A tryptophan stood out on a helix of the ribonuclease P protein component from Helicobacter enhydrae, offering a broad nonpolar face between glutamates on one side and arginines on the other. An antibody Fv was modelled against this site. All structures and binding outcomes described here were predicted by computation, and none was measured.

Target sequence: MVTLKSKAEFDFVYKYGFRQHCKILSLYTIDIPHFKTENKVFTYKERKALSLFSAVREDYLIGLSVSKKNGNAPQRNKIKRRLRAFCRNHQKDLQSHILLFVARDGILDCTYSALEEEIWKMLNKRRKSV

Starting Fv: VH: QVQLQESGGGLVNLGGSMTLSCVASGFRFRFAQLSWVRQTPEKTLELVAAIERDGSKTYYPDTLKGRVTISRDNAKKTLYLQMSSLNFEDTALYYCARNHILLGALAYWGQGTTVTVSS VL: DIELTQSPPSLPVSLGDQVSISCRSSQSLQKSPGIYGLHWYLQKPGQSPKLVIYKASSRVSGVPDRFSGSGSGTDFTLKISRVAAEDLGLYFCSQGYRNPLTFGSGTKLEIK

In silico complex, binder last:
Amino acid sequence: MVTLKSKAEFDFVYKYGFRQHCKILSLYTIDIPHFKTENKVFTYKERKALSLFSAVREDYLIGLSVSKKNGNAPQRNKIKRRLRAFCRNHQKDLQSHILLFVARDGILDCTYSALEEEIWKMLNKRRKSV
Amino acid sequence: QVQLQESGGGLVNLGGSMTLSCVASGFRFRFAQLSWVRQTPEKTLELVAAIERDGSKTYYPDTLKGRVTISRDNAKKTLYLQMSSLNFEDTALYYCARNHILLGALAYWGQGTTVTVSS
Amino acid sequence: DIELTQSPPSLPVSLGDQVSISCRSSQSLQKSPGIYGLHWYLQKPGQSPKLVIYKASSRVSGVPDRFSGSGSGTDFTLKISRVAAEDLGLYFCSQGYRNPLTFGSGTKLEIK
């Protein structure tokens, strides 16, 4: 599993990703092959992030944004484990995408199955709305 | 390592009925939209049926409505196709296929099972 | 149901040629500006169909860059530069815009 590593990569996905929200998380997605770079002026840091994305051999990239507002260290680790489990369980549907998961209030109060359903609904709506 | 294995093909009589099965592995079956697609002897591809992940919606081409039924058993990770009133035009290689949720296309296909309608 | 008219039905080629396959839809496949529900499949001899291009112009991971898709609205083209032996087979366009999904009639890419 390949993850976003630098602040520049996260900032890029926050700025250019297609954003969706539900009560327990936000999801930013970039369809890498369909992402148009022509007619855009990128900063140096943005071009560096884009170069890193094109150099990665994995079919998808993920980022996890879980802040201290979401809970203590064990709670934050539980959120990250569940999001990573979703990505592994659904990896055959994540091809060619960058996905940034941002935890929101209420994420600790749901089951894994409920989290899985909410993320699936966002991915399905993403396909239909674009 | 998505795997889709079709079965239930073979020789059937004109006017008869048959059921095809597709056993799946390597993905979360209950989250997948699934389809049956057939390839005629002339090598054309035709959707036969599609079904949403929970079975709440099914889709059929106008030419096949009324004599085909798609169903799924998520506990057994199995997709079914029931066909009745078979005619010679139903002779084809029948594929089980799975939609890709983000790409919006049939990204994973089985090897197919052959149905031959004879008199 | 949306009809897809694919041409030509056969493309005899020599290795290294550049070729184009046309797919025309009976109605627009535009989901939103720049987004089209048109896909391309290659079926190599003895194999199941495999997705090559999705949403008109996006290559599936692992598909060589000599494959390119273009078009908009109702008219779409698949281009293959420098045809290789591994590119031979049957090509189909398909629409994922409106249920039920439909396919073009196919184009056979084969050696002269």
């Amino acid at each position: 599993m390949v993850t976003l590593k630098s602040k520049a990569e996260f900032d890029f996905v926050y700025k250019y990703g297609f954003r969706q929200h539900c009560k327990i998380l936000s999801l930013y997605t970039i369809d890498i092959p369909h992402f148009k770079t022509e007619n855009k002026v990128f900063t140096y840091k943005e071009r560096k992030a884009l170069s890193l994305f094109s150099a990665v051999r994995e079919d998808y990239l993920i980022g996890l944004s879980v802040s201290k507002k979401n809970g203590n260290a064990p709670q934050r680790n539980k959120i990250k484990r569940r999001l990573r489990a979703f990505c592994r369980n659904h990896q055959k549907d994540l091809q060619s995408h960058i996905l940034l998961f941002v935890a929101r209030d209420g994420i600790l109060d749901c089951t894994y199955s409920a989290l899985e359903e909410e993320i699936w609904k966002m991915l399905n709506k993403r396909r239909k709305s674009v | 390592q998505v795997q889709l294995q079709e079965s239930g093909g073979g020789l059937v009589n004109l006017g008869g009925s048959m059921t095809l099965s597709c056993v799946a592995s390597g993905f979360r079956f209950r989250f997948a939209q699934l389809s049956w697609v057939r390839q005629t002897p002339e090598k054309t591809l035709e959707l036969v049926a599609a079904i949403e992940r929970d079975g709440s919606k099914t889709y059929y081409p106008d030419t096949l409505k009324g004599r085909v039924t798609i169903s799924r058993d998520n506990a057994k990770k199995t997709l079914y196709l029931q066909m009745s009133s078979l005619n010679f035009e139903d002779t084809a290689l029948y594929y089980c296929a799975r939609n890709h949720i983000l790409l919006g296309a049939l990204a994973y296909w089985g090897q197919g099972t052959t149905v031959t309608v004879s008199s | 149901d949306i009809e897809l008219t694919q041409s030509p039905p056969s493309l005899p080629v020599s290795l290294g040629d550049q070729v184009s396959i046309s797919c025309r839809s009976s109605q627009s496949l535009q989901k939103s500006p720049g987004i089209y529900g048109l896909h391309w499949y290659l079926q190599k001899p003895g194999q199941s169909p495999k997705l090559v291009i999705y949403k008109a112009s996006s290559r599936v991971s692992g598909v060589p860059d000599r494959f390119s898709g273009s078009g908009s609205g109702t008219d779409f083209t698949l281009k293959i530069s420098r045809v290789a032996a591994e590119d031979l087979g049957l090509y189909f366009c398909s629409q994922g815009y409106r249920n039920p999904l439909t396919f073009g009639s196919g184009t056979k890419l084969e050696i002269k």

Numbering is sequential along each chain; antibody residues are labelled heavy or light, and unlabelled residues belong to the target. The tryptophan, W120, initially lay against heavy F31, R53 and I101, while the light chain met the stretch from D31 to H34. Each variant was compared with the parent sequence, the best design up to that point.

## Variant 1

Given heavy A32Y+N99T+L103F and light K31R, predicted binding dropped sharply. In the parent sequence, light K31 rested against V130, heavy N99 and L103 only grazed D93 and H97, and heavy A32 had no lasting partner. The variant could not be placed reliably on the target. The added aromatic rings may have crowded the loops, but no single mutation could be blamed.

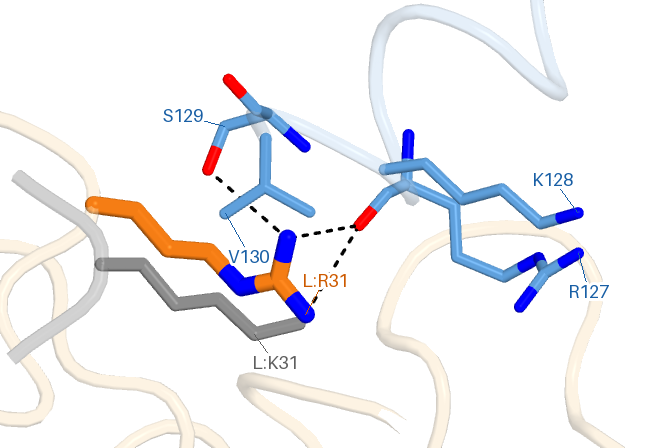
Light K31R near target R127, K128 and V130, with the old side chain gray, the new one orange and target residues blue. In every panel, a dashed line is a polar contact in that particular model; some don't hold up in repeat predictions, and the text doesn't count them.

## Variant 2

Following heavy H100F+L102Y, the antibody was expected to bind far less tightly. In CDR-H3, heavy H100 had hydrogen-bonded to the K92 backbone, and heavy L102 had nestled among L94, H97, L123 and R126. No dependable pose emerged. Phenylalanine lacks histidine's hydrogen-bonding nitrogens, and tyrosine may have been too large for the leucine's niche.

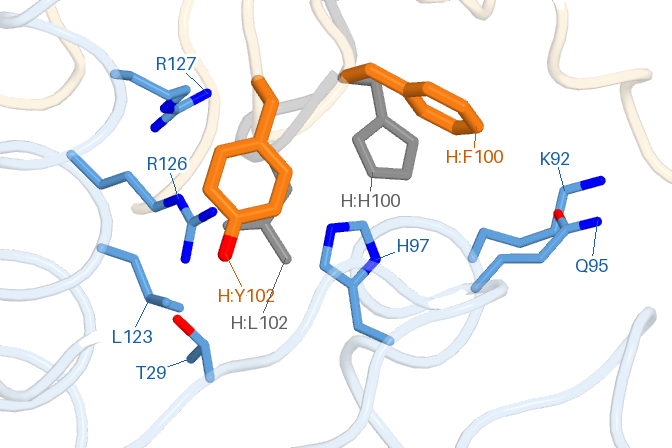
Heavy H100F+L102Y among target K92, H97, L123 and R126.

## Variant 3

Following heavy F31L+H100N, the modelled complex was about equally stable, and the parent sequence was retained. In CDR-H1, heavy L31 kept the phenylalanine's contacts with E117 and W120 but gave up H90 and E116. Heavy N100 preserved both the hydrogen bond to the K92 backbone and the packing against D93, suggesting that an amide could stand in for histidine.

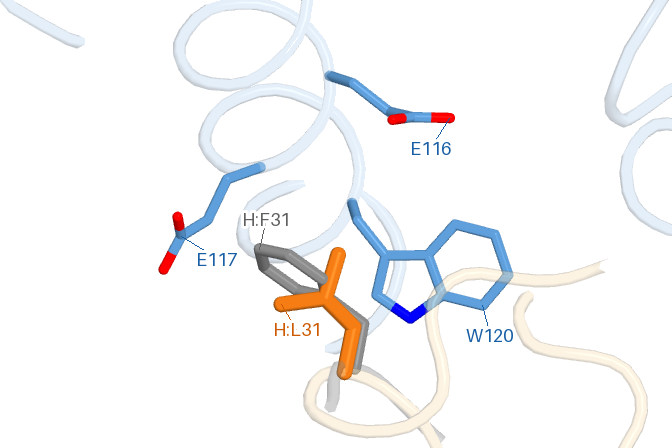
Heavy F31L beside target E116, E117 and W120, with the old binder laid onto the new pose.

## Variant 4

Computed binding, given heavy R28N and light I35V, fell steeply. Heavy R28 in CDR-H1 had formed a salt bridge with E116 and lain along N89 and H90, while light I35 in CDR-L1 had touched H34 and V130. The variant's placement was uncertain. A short, neutral asparagine could not keep the salt bridge, although the smaller valine may also have cost packing.

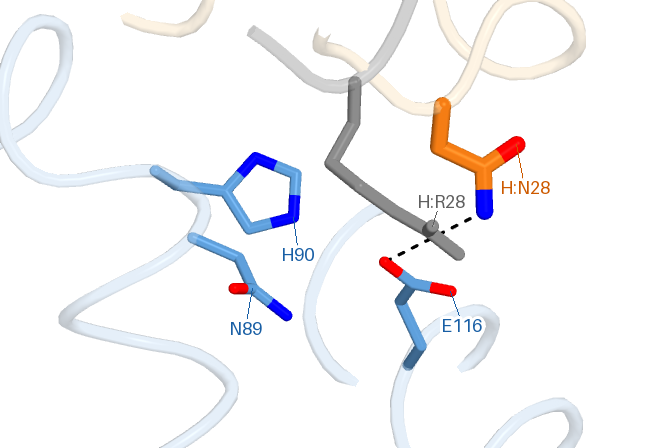
Heavy R28N near target N89, H90 and E116.

## Variant 5

Following heavy F31H and light S61Q, the Fv was predicted to hold the target much less tightly. Heavy F31 had fitted against H90, E116, E117 and W120, whereas light S61 merely brushed S96. With no trustworthy pose to inspect, one inference was that a polar ring suited the face of W120 less well than phenylalanine or leucine.

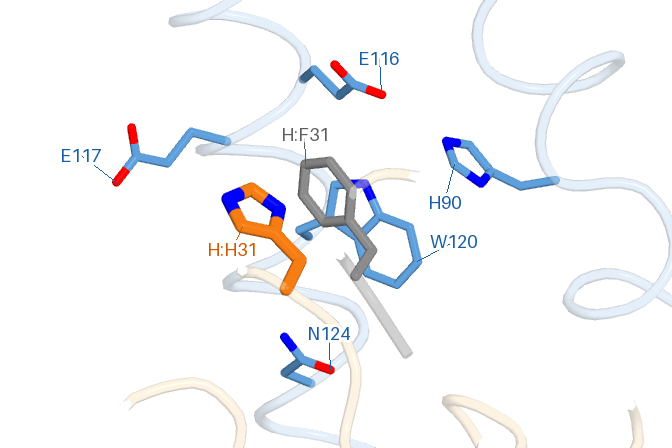
Heavy F31H with target H90, E116, E117 and W120.

## Variant 6

With heavy R28H+L103D+Y108H and light S61D, the predicted complex was far less stable, and its geometry was unresolved. Heavy Y108 had hydrogen-bonded to Q95 and the K92 backbone, and heavy R28 had paired with E116. Histidine, shorter than either and mostly neutral, probably replaced them poorly. The aspartates added charges that would be costly to bury where there had been only glancing contacts.

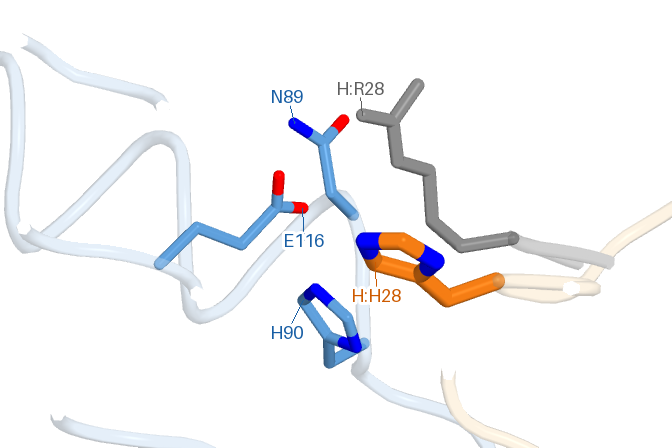
Heavy R28H near target N89, H90 and E116, with the variant laid onto the earlier pose.

## Variant 7

Given heavy R30L+F31I+R53I+Y108L, modelled binding dropped greatly. Heavy R30 in CDR-H1 and heavy R53 in CDR-H2 had formed salt bridges with E117. No convincing arrangement was found for the variant. Aliphatic side chains could supply neither those charge pairs nor the hydroxyl of heavy Y108, so too much polar recognition may have gone at once.

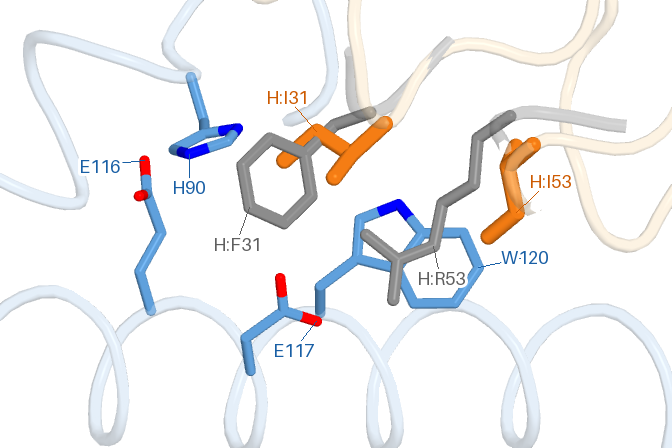
Heavy F31I+R53I near target H90, E116, E117 and W120, with the variant laid onto the earlier pose.

## Variant 8

Following heavy F31I+L103E, the antibody was expected to bind much more weakly, and it had no well-defined pose. Isoleucine branches close to the backbone and may have fitted W120 less well than phenylalanine or leucine. Alternatively, glutamate may have been unwelcome where heavy L103 had skimmed H97. The starting design remained the parent sequence.

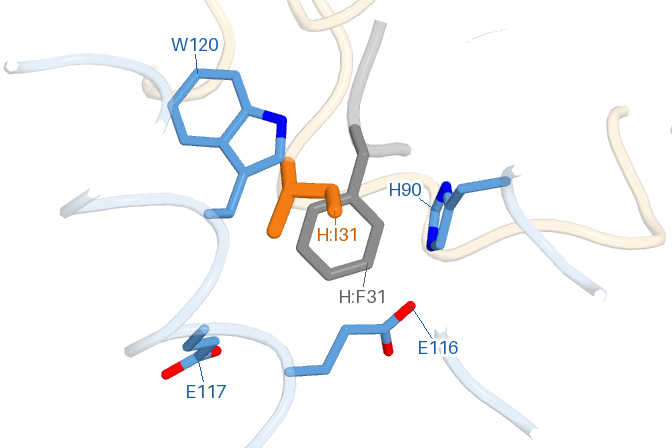
Heavy F31I beside target H90, E116, E117 and W120.

## Variant 9

Following heavy R53Y+N99E, the computed complex was more stable, and this variant became the parent sequence. Heavy Y53 lay against K128, giving up the arginine's contacts with E117 and W120. Heavy E99 had no steady partner, where asparagine had grazed D93. The pose shifted: heavy F27 reached W120, and heavy R28 left N89 and H90 to hydrogen-bond with S113. A less positive antibody surface may have suited the basic stretch around K128, though the mutations were not tested apart.

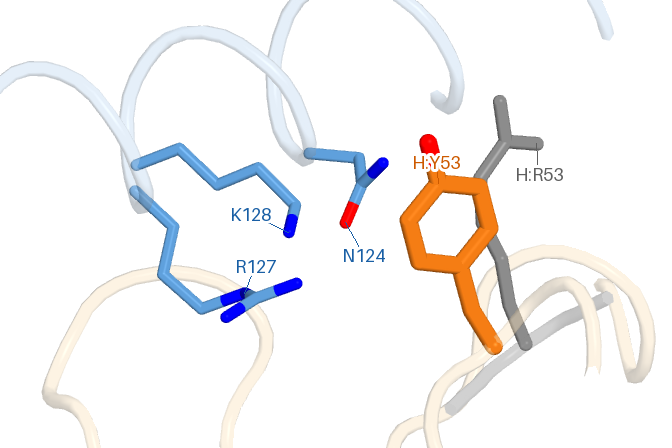
Heavy R53Y near target N124, R127 and K128, with the old binder laid onto the new pose.

## Variant 10

Predicted binding, given light S58T+R59N, fell markedly. In CDR-L2, light T58 kept the serine's hydrogen bond to H34 and added contact with P33, but light N59 lost the arginine's salt bridge to E58. Elsewhere, heavy F27 left W120 and heavy F31 left N124. These losses apparently outweighed a new salt bridge between heavy E99 and R127.

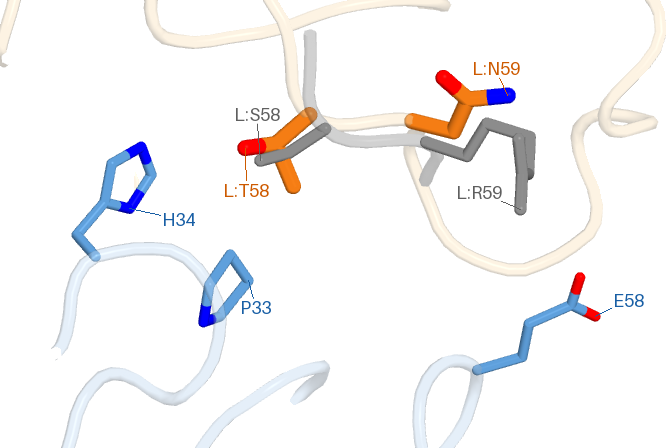
Light S58T+R59N with target P33, H34 and E58.

## Variant 11

Following heavy R28K and light I35F, the Fv was predicted to bind far less tightly. Heavy R28 had paired with E116 and E117, hydrogen-bonded to S113 and touched W120; lysine only leaned against N89 and H90. Light F35 packed against H34 and V130, where isoleucine had made only faint contacts. Positive charge alone seemed insufficient at heavy 28, perhaps because arginine's flat guanidinium group can engage several partners together.

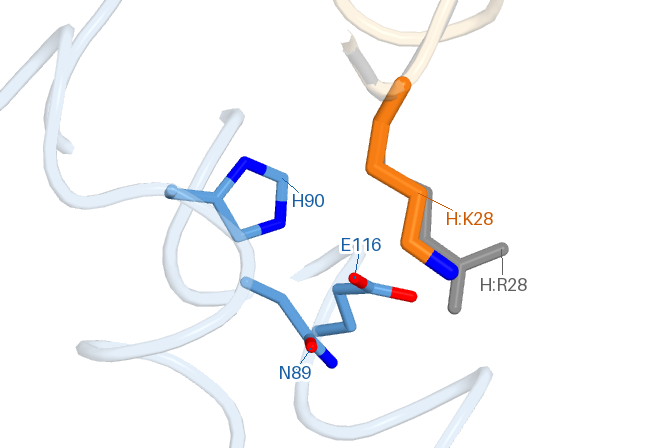
Heavy R28K near target N89, H90 and E116, with the old binder laid onto the new pose.

## Variant 12

With heavy A32H+Q33M+H100N+I101V, the modelled complex gained stability, and all these mutations entered the parent sequence. The pose moved again. Heavy H32 reached W120, which alanine had not, and heavy M33 lay against R127 as glutamine had. Heavy N100 kept a hydrogen bond to the backbone of D93 but lost that to K92. Heavy V101 retained L123 and met R126, leaving D93, W120 and N124. The new ring against the tryptophan plausibly helped, but its contribution was not isolated.

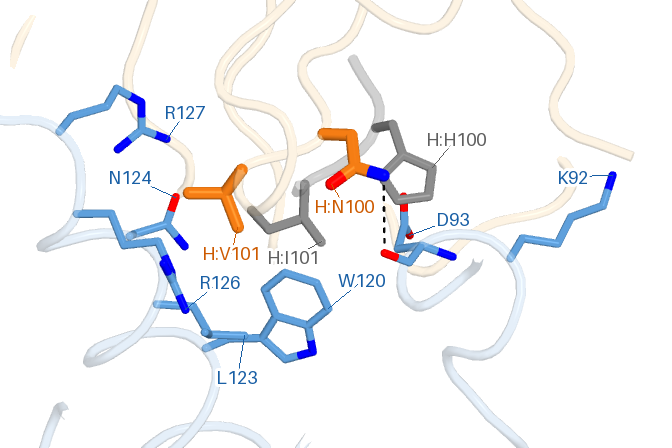
Heavy H100N+I101V among target K92, D93, W120, L123 and R126.

## Variant 13

Given heavy E52V+R98K+Y108S and light S58T, computed binding dropped sharply. In CDR-H2, heavy V52 traded a salt bridge with R127 for packing against K128. Heavy K98 still paired with D93, heavy S108 lost the tyrosine's faint contacts, and light T58 engaged P33 and H34. The lost salt bridge may have mattered, as may the loss of the hydrogen bond from heavy N100 to D93, but with other contacts gained, the size of the fall was not readily explained.

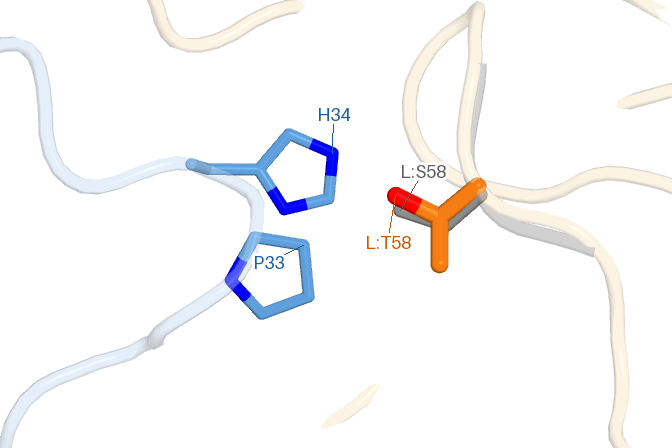
Light S58T beside target P33 and H34, with the old binder laid onto the new pose.

## Variant 14

Following light S58A+G96S, the antibody was expected to bind more tightly, and both mutations were kept. Light S58 had only skimmed D31, P33 and H34, whereas alanine set its methyl group against the nonpolar ring of P33. Light 96 in CDR-L3 made no lasting target contact before or after, though serine may have stiffened the loop. Heavy V101 moved from R126 to W120 and R127, and the backbone of heavy L102 hydrogen-bonded to H97. Either mutation could have been responsible.

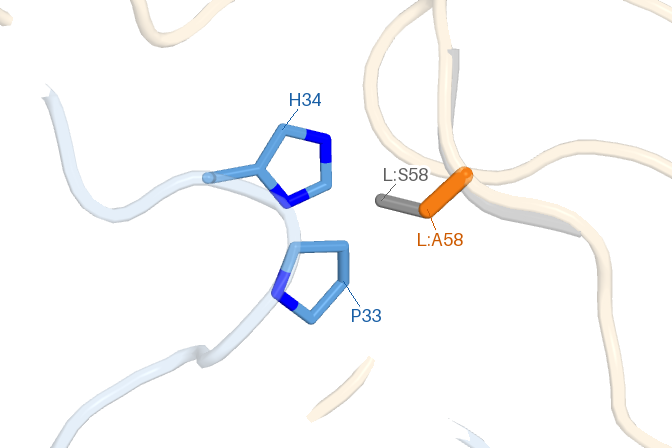
Light S58A beside target P33 and H34, with the old binder laid onto the new pose.

## What the site favored

Variant 14 was the best design overall, with predicted binding far better than at the start. It carried heavy A32H+Q33M+R53Y+N99E+H100N+I101V and light S58A+G96S.

Final Fv: VH: QVQLQESGGGLVNLGGSMTLSCVASGFRFRFHMLSWVRQTPEKTLELVAAIEYDGSKTYYPDTLKGRVTISRDNAKKTLYLQMSSLNFEDTALYYCARENVLLGALAYWGQGTTVTVSS VL: DIELTQSPPSLPVSLGDQVSISCRSSQSLQKSPGIYGLHWYLQKPGQSPKLVIYKASARVSGVPDRFSGSGSGTDFTLKISRVAAEDLGLYFCSQSYRNPLTFGSGTKLEIK

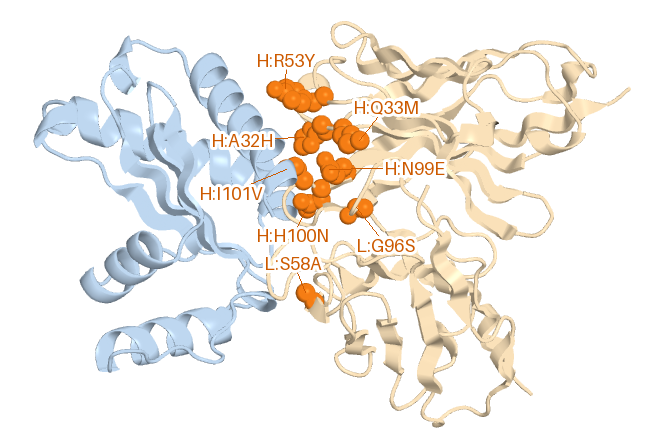
The whole final complex, with the target pale blue, the binder pale orange and side chains that differ from the start as orange spheres.

The predictions favored a largely nonpolar center flanked by complementary charges. Rings at heavy 31 and 32 covered W120, with leucine apparently tolerated at heavy 31, and compact aliphatic residues at heavy 101 and 102 met L123, L94 and H97. Arginines at heavy 28, 30 and 98 paired with E116, E117 and D93, while glutamates at heavy 52 and 99 answered R127. Heavy 100 suited a hydrogen-bonding side chain, asparagine or histidine. At the edge, light Y54 and K55 held D31, and a small alanine at light 58 fitted P33.

The predictions disfavored variants that replaced heavy R28, even with lysine, removed the charge of heavy E52 or light R59, or altered heavy L103 or Y108. They also went against histidine or isoleucine at heavy 31, larger rings at heavy 100 and 102, and threonine at light 58. Because every variant combined mutations, each of these preferences remained an inference.